# Recognizing a Meiothermus YlxR domain with a nanobody

The YlxR domain-containing protein of Meiothermus poses a problem of mixed chemistry. At the site considered here, leucines and prolines lie among arginines and glutamates, so a binder must cover nonpolar surface while leaving the charges access to water or a partner. All structures and binding effects here are computational predictions, with no experimental measurement behind them.

Target sequence: MPGKHIPIRQCVACRTRRPKRELLRIVLGEAGPVIDPTGRRPGRGAYVCPDNPECWSEKKLRRFAGAKATELSQALRTLLEGLLPRPS

Starting nanobody: DVQLVESGGGLVQAGGSLRLSCAASGFTIDNYNMYWGRQAPGKGREWVSGIISIRGLTAYASSVKGRFTISRDNAKNTLYLQMNNLKPEDTALYYCVKVDYYILRGGHPRPKYDYWGQGTQVTVSS

Backbone model:
């Protein structure tokens, strides 16, 4: 029986291990970070929680993105803040 | 063969409603980030609403939040945009997009996409 293998990855910001499909993939390309939601871009990838704004902070992204951490942090907030479930 | 076909546009009076459809073939829509964009005459393209493949999370531009609802029907492989309380400034060609990835430009995510639909015209009279 082909069981569903769910790959586990670690968020680069908070270090929480989660199913890969619950994480947003980031690839460092030649021109800077690329946000890769499908996971199909070539290259070494890293993963970040799309539902935890603390994981989008420049400080926590610096180890991964270095000088591009500010730009990546801003882009993640722009992309993801509207996608959070709203408390109501 | 990937194809996106929009429909459901038309002429509607201000305050009215329309539901746009984007029928997809060649891929399964719930595996991809998708969005609706629009282009008004003489203006650039504007992101309107998106649904991200991760857990089906949705987002809206501030100009449409509370009035528009994005959804999908996986059985029909179709993306929808329910547009309520339409205003003349919503007049535009509406199109759906399958997102491949995002590059960063000045801290803003810029989507790169393989496929666009041809679009469906929405015209809101005052």
């Amino acid at each position: 029986m082909p069981g569903k293998h769910i790959p586990i990855r670690q968020c680069v910001a908070c270090r929480t291990r989660r199913p890969k499909r619950e994480l947003l993939r980031i690839v460092l390309g030649e021109a800077g970070p690329v946000i890769d939601p499908t996971g199909r871009r070539p290259g070494r990838g890293a993963y970040v929680c799309p539902d935890n704004p603390e994981c989008w902070s420049e400080k926590k992204l610096r180890r991964f993105a270095g000088a591009k951490a500010t730009e990546l942090s801003q882009a993640l907030r722009t992309l993801l803040e509207g996608l959070l479930p709203r408390p109501s | 063969d990937v194809q996106l076909v929009e429909s459901g546009g038309g002429l509607v009076q201000a305050g009215g409603s329309l539901r746009l459809s984007c029928a997809a073939s060649g891929f399964t829509i719930d595996n991809y980030n998708m969005y609706w964009g629009r282009q008004a005459p003489g203006k650039g393209r504007e992101w309107v609403s998106g649904i991200i493949s991760i857990r089906g999370l949705t987002a809206y531009a501030s100009s449409v939040k509370g009035r528009f609802t994005i959804s999908r029907d996986n059985a029909k492989n179709t993306l929808y945009l329910q547009m309520n309380n339409l205003k003349p400034e919503d007049t535009a060609l509406y199109y759906c997009v399958k997102v491949d990835y995002y590059i960063l430009r000045g801290g803003h995510p810029r989507p790169k996409y393989d496929y666009w639909g041809q679009g469906t015209q929405v015209t809101v009279s005052s």

Numbering is sequential along each chain rather than by an antibody scheme. In the starting model, the binder's CDR1 loop meets the target loop around Pro37, CDR2 reaches target Leu24 and Leu83, and CDR3 spans the target's Ile35 strand and Ala75 helix. Each variant is made from and compared with the reference, the best design so far.

## Pro109→Arg

The binder is modified through Pro109→Arg, and its predicted affinity falls. This CDR3 proline rests against Ala75, Thr78 and Leu79 of the target helix. A flexible, charged arginine plausibly suits that largely nonpolar patch less well, but the variant cannot be placed reliably, leaving its contacts unknown.

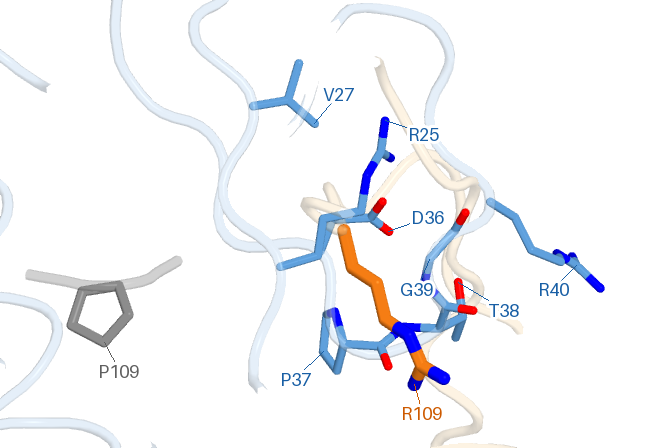
Pro109→Arg is overlaid on the reference pose near target Asp36, Pro37 and Arg40, with the old side chain gray, the new one orange and target residues blue. Only one of the repeated predictions is pictured each time, with dashes for its possible hydrogen bonds; only those that persist from model to model count as bonds in the text.

## Tyr102→Gln/Leu104→Lys

In the Tyr102→Gln/Leu104→Lys variant, the modelled interaction is weakened. In CDR3, Tyr102 forms a backbone hydrogen bond with target Ile35 and covers Ile35, Pro37 and Leu79, while binder Leu104 sits between the target's strand and helix. Polar replacements probably sacrifice hydrophobic burial, although the new geometry is uncertain and neither substitution can be singled out.

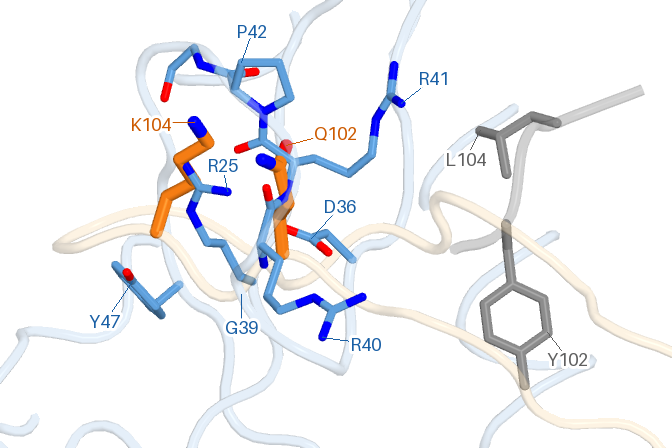
Tyr102→Gln/Leu104→Lys is overlaid on the reference pose near target Asp36, Arg40 and Arg41.

## Pro109→Leu

If Pro109→Leu is introduced, the prediction is impaired binding. No dependable arrangement emerges to replace proline's contacts with the target helix. Since both leucine and arginine fall short, proline's compact shape or backbone restraint probably matters beyond hydrophobicity.

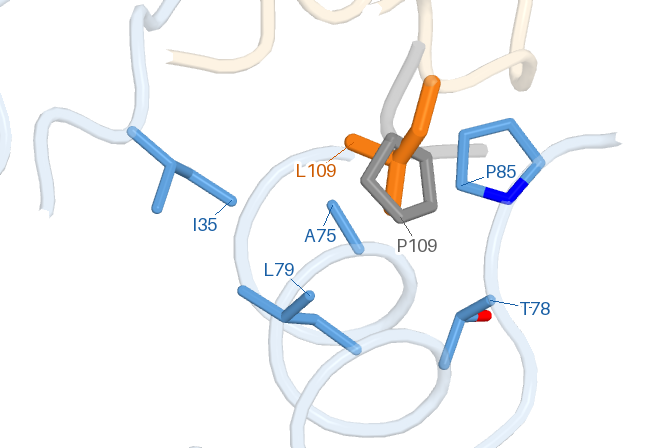
Pro109→Leu is shown with target Ala75, Thr78 and Leu79.

## Ser53→Asp/Tyr101→Arg

Under Ser53→Asp/Tyr101→Arg, the interface is expected to weaken. Ser53 in CDR2 only grazes target Pro37, whereas Tyr101 in CDR3 lies against target Val34 and Arg41. The new arginine might repel Arg41, but the complex is poorly defined and the aspartate could also contribute.

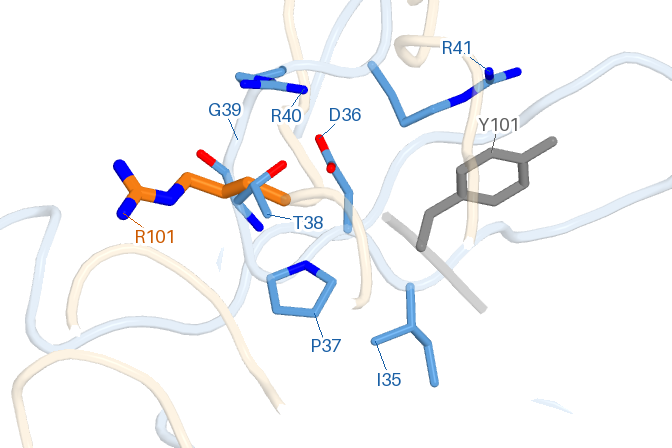
Tyr101→Arg is overlaid on the reference pose near target Ile35, Asp36 and Arg41.

## Tyr101→Glu

The binder is altered through Tyr101→Glu, and its computed affinity falls. Glutamate could in principle pair with target Arg41, yet no reliable binding mode appears. An opposite charge seems a poor exchange for a ring that covers both that arginine and target Val34.

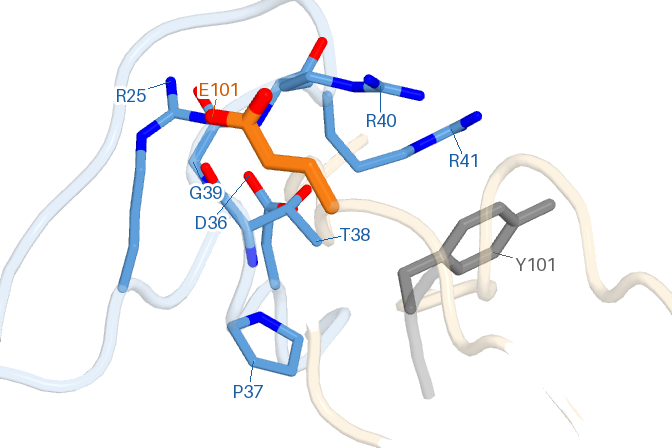
Tyr101→Glu is overlaid on the reference pose near target Asp36, Arg40 and Arg41.

## Tyr101→Leu

In the Tyr101→Leu variant, the predicted interaction is weakened. Leucine is nonpolar but lacks the flat face that tyrosine offers target Val34 and Arg41. Aromatic shape may therefore matter, though the variant's placement is unresolved.

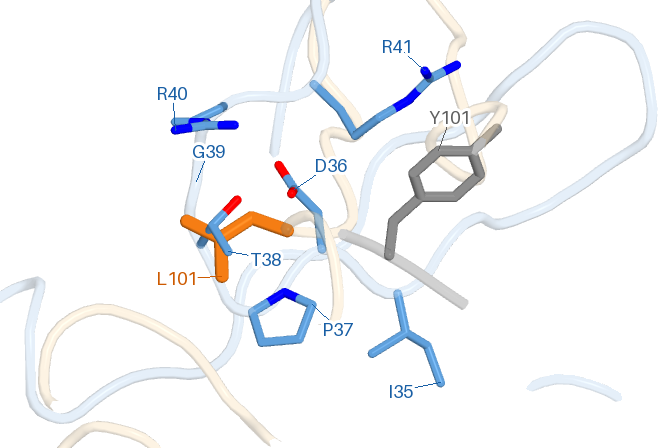
Tyr101→Leu is overlaid on the reference pose near target Ile35, Pro37 and Arg41.

## Tyr101→Ile/Ile103→Val

If Tyr101→Ile/Ile103→Val is introduced, binding is expected to suffer. The binder again loses its ring, and also shortens a CDR3 residue that only brushes target Val34. The new contacts are uncertain and the effects inseparable, but the result fits a preference for tyrosine at position 101.

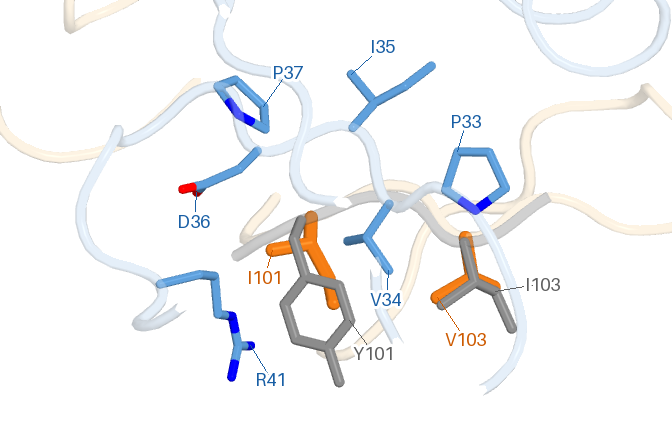
Tyr101→Ile/Ile103→Val is shown with target Pro33, Val34 and Arg41.

## Ile52→Leu

Under Ile52→Leu, the modelled interface becomes stronger. Both isomers contact target Leu83 from CDR2, so the contacts do not explain the gain, though moving the branch point outward may ease the fit. This variant replaces the starting design as the reference.

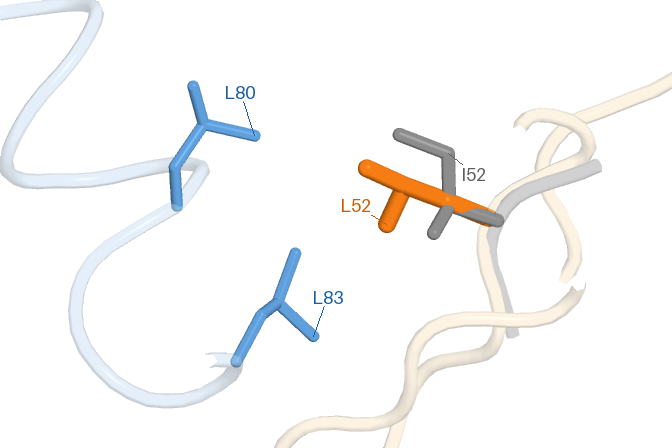
Ile52→Leu is shown with target Leu80 and Leu83.

## Ile54→Ala

The binder is modified through Ile54→Ala, and its predicted affinity falls sharply. Ile54 in CDR2 nestles against target Glu22, Leu24 and Pro50. Alanine's methyl group is probably too small to fill that space, and the variant finds no convincing placement.

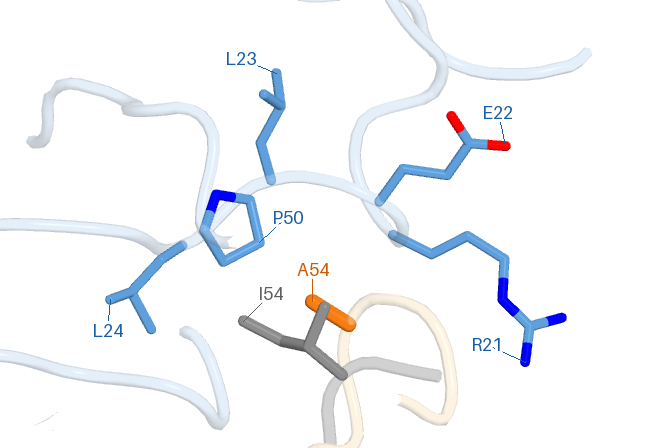
Ile54→Ala is shown with target Glu22, Leu24 and Pro50.

## Asn31→Asp/Lys112→Ile

In the Asn31→Asp/Lys112→Ile variant, the computed interaction is strengthened. In CDR1, Asn31 merely skims target Thr38, whereas Asp31 forms a salt bridge with target Arg40. Position 112 in CDR3 has no persistent target contact before or after. The charge pair is a plausible cause, but no variant isolates it. Both substitutions join Leu52 in the reference.

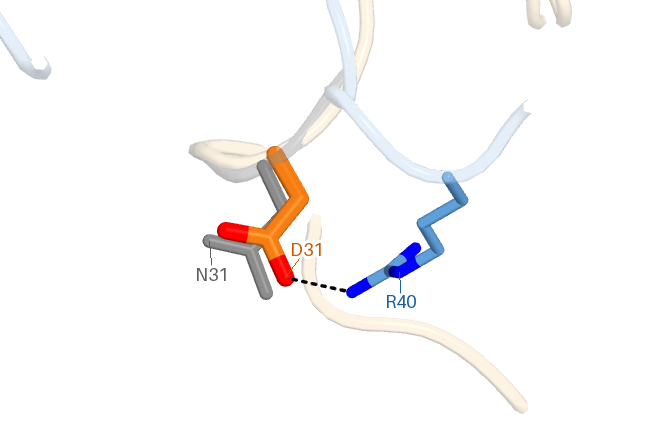
Asn31→Asp is shown with target Arg40.

## Gly107→Leu

If Gly107→Leu is introduced, the predicted verdict is impairment. This CDR3 glycine forms a backbone hydrogen bond with target Ala75, while leucine instead leans on target Glu71 and Gln74. Binder Leu104 loses contact with target Ile35, and binder Gly106 loses its hydrogen bond to target Glu71, suggesting that added bulk unseats the loop.

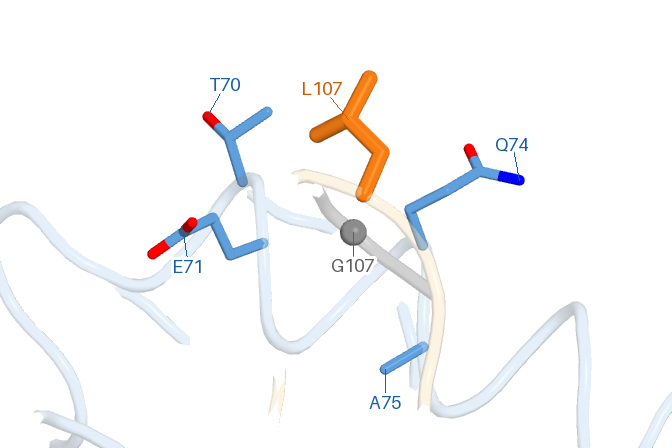
Gly107→Leu is shown with target Glu71, Gln74 and Ala75.

## Leu52→Lys/His108→Trp

Under Leu52→Lys/His108→Trp, the interface is expected to become much weaker. Binder Leu52, now in light contact with target Leu79 and Leu80, gives way to a lysine against target Leu84. In CDR3, tryptophan firms up histidine's marginal contact with target Thr78, and framework Trp47 gains target Pro87. These added contacts do not explain the loss, though placing a charge among leucines may be costly.

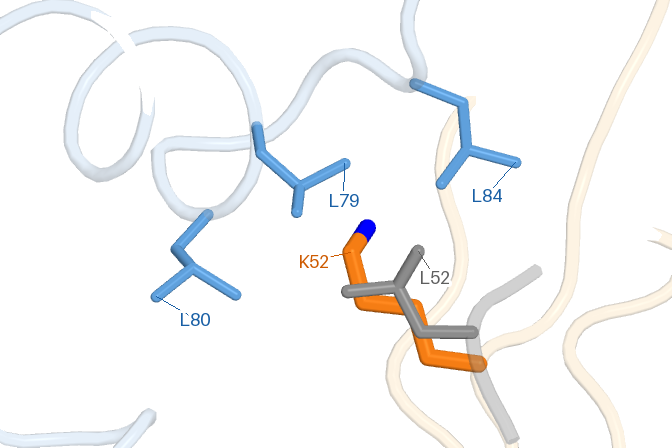
Leu52→Lys is shown with target Leu79, Leu80 and Leu84.

## Ile54→Phe/Pro109→Leu

The binder is altered through Ile54→Phe/Pro109→Leu, and its computed affinity falls steeply. In the reference, Ile54 meets target Leu24 and Pro50, and binder Pro109 meets target Ala75 and Thr78. The variant has no trustworthy geometry. Leu109 is unfavorable alone in the starting design, and phenylalanine may add crowding, but its share is unknown.

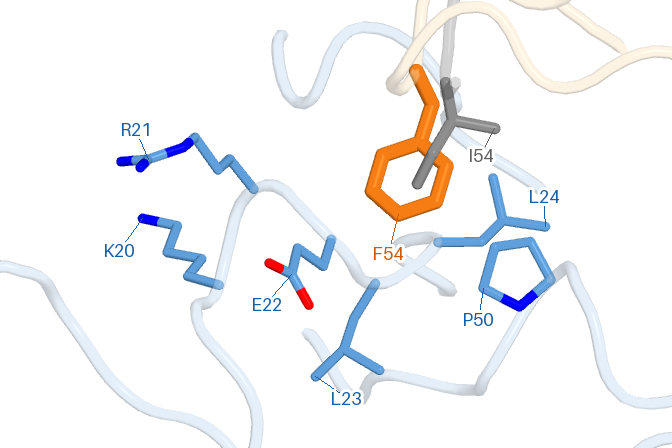
Ile54→Phe is shown with target Leu23, Leu24 and Pro50.

## Arg110→Tyr

In the Arg110→Tyr variant, the predicted interaction is greatly strengthened. The CDR3 arginine hardly reaches target Ser88, whereas tyrosine lies against Arg86 and Pro87 in the target's C-terminal tail. Binder Tyr35 gains contacts with target Leu84 and Pro85, and binder Trp47 hydrogen-bonds to the backbone of target Arg86, although binder Arg55 loses its salt bridge to target Asp51.

A neutral ring offers a surface for proline and removes a positive charge near the target's arginine, which may help the tail settle against the nanobody. This variant becomes the reference.

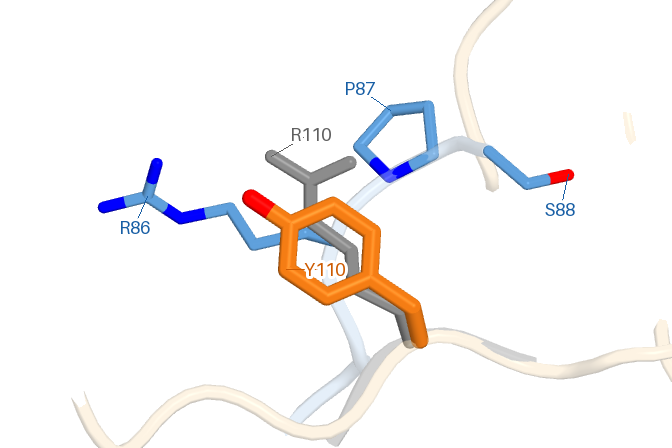
Arg110→Tyr is shown with target Arg86, Pro87 and Ser88.

## Asp100→Ile

If Asp100→Ile is introduced, the prediction is essentially no change. This CDR3 aspartate only grazes target Pro37, Thr38 and Arg41, and isoleucine is similarly marginal beside target Asp36, Pro37 and Thr38. Neither seems to contribute much, and the reference keeps aspartate.

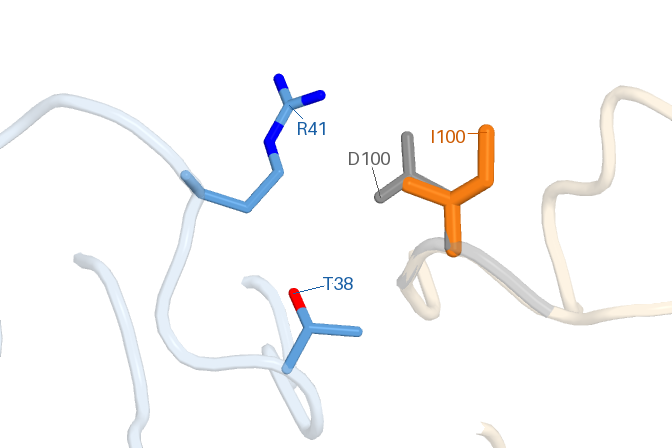
Asp100→Ile is shown with target Thr38 and Arg41.

## Tyr102→Phe

Under Tyr102→Phe, the modelled interface becomes much weaker. Phenylalanine keeps the backbone hydrogen bond and the contacts with target Ile35, Pro37 and Leu79, but loses Pro85. The binder shifts, gaining contacts with target Glu22, Pro37 and Arg40, while its Tyr35 releases target Leu84 and Pro85 and its Trp47 also releases Leu84. The hydroxyl apparently supports the arrangement that holds the tail, although no hydrogen-bond partner for it is evident.

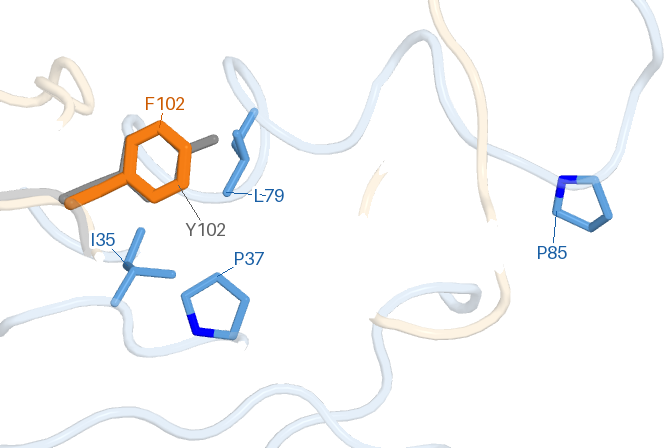
Tyr102→Phe is shown with target Ile35, Pro37, Leu79 and Pro85.

## Gly107→Val

The binder is modified through Gly107→Val, and its predicted affinity drops sharply. Valine retains the backbone bond to target Ala75 and adds contacts with Glu71 and Gln74. However, binder Leu104 parts from target Ile35 and Ala75, and binder Gly106 again loses its bond to target Glu71. As with leucine, a side chain here seems to cost its neighbors more than it gains.

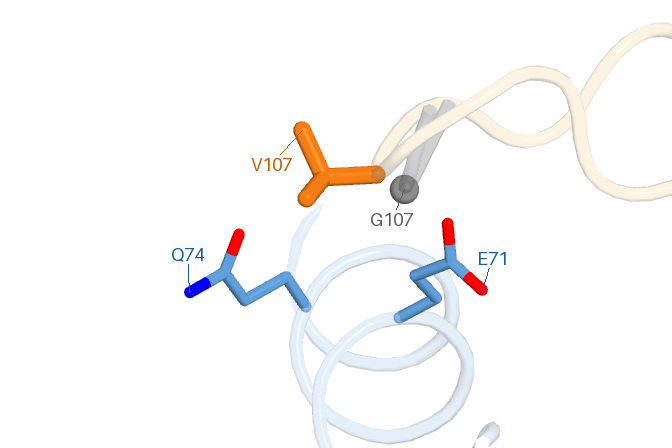
Gly107→Val is shown with target Glu71 and Gln74.

## What the target asks of a binder

The best design carries Asn31→Asp/Ile52→Leu/Arg110→Tyr/Lys112→Ile. It is predicted to bind far better than the starting nanobody, with a confidently modelled interface.

Final sequence: DVQLVESGGGLVQAGGSLRLSCAASGFTIDDYNMYWGRQAPGKGREWVSGILSIRGLTAYASSVKGRFTISRDNAKNTLYLQMNNLKPEDTALYYCVKVDYYILRGGHPYPIYDYWGQGTQVTVSS

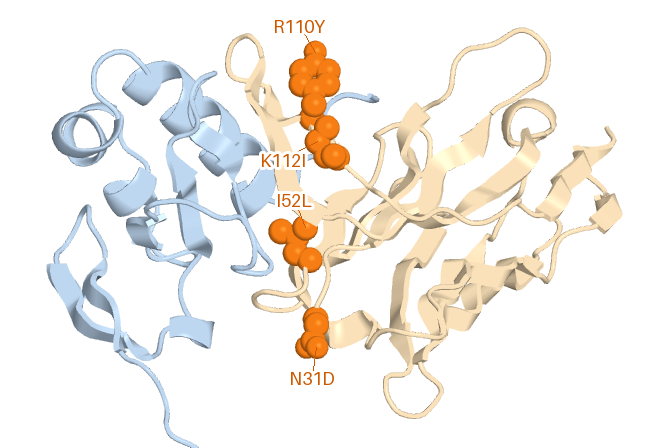
The final complex shows the target in pale blue and the binder in pale orange, with side chains that differ from the start as orange spheres.

The predictions favor an interface built around the binder's CDR3: tyrosines at 101 and 102 along the target strand, leucine retained at 104, glycine at 107 and proline at 109 against the helix, and tyrosine at 110 engaging the tail alongside binder Tyr35 and Trp47. In CDR2 they favor medium-sized aliphatic side chains, leucine at 52 and isoleucine at 54. Binder Asp31 and Ile112 are supported only as a pair, and the aspartate's salt bridge is not among the final model's contacts. Position 100 accepts either aspartate or isoleucine.

The predictions argue against adding bulk at binder position 107, trimming 54 to alanine, replacing the rings at 101 or 109, or removing the hydroxyl at 102. Less directly, they caution against lysine at the hydrophobic positions 52 and 104.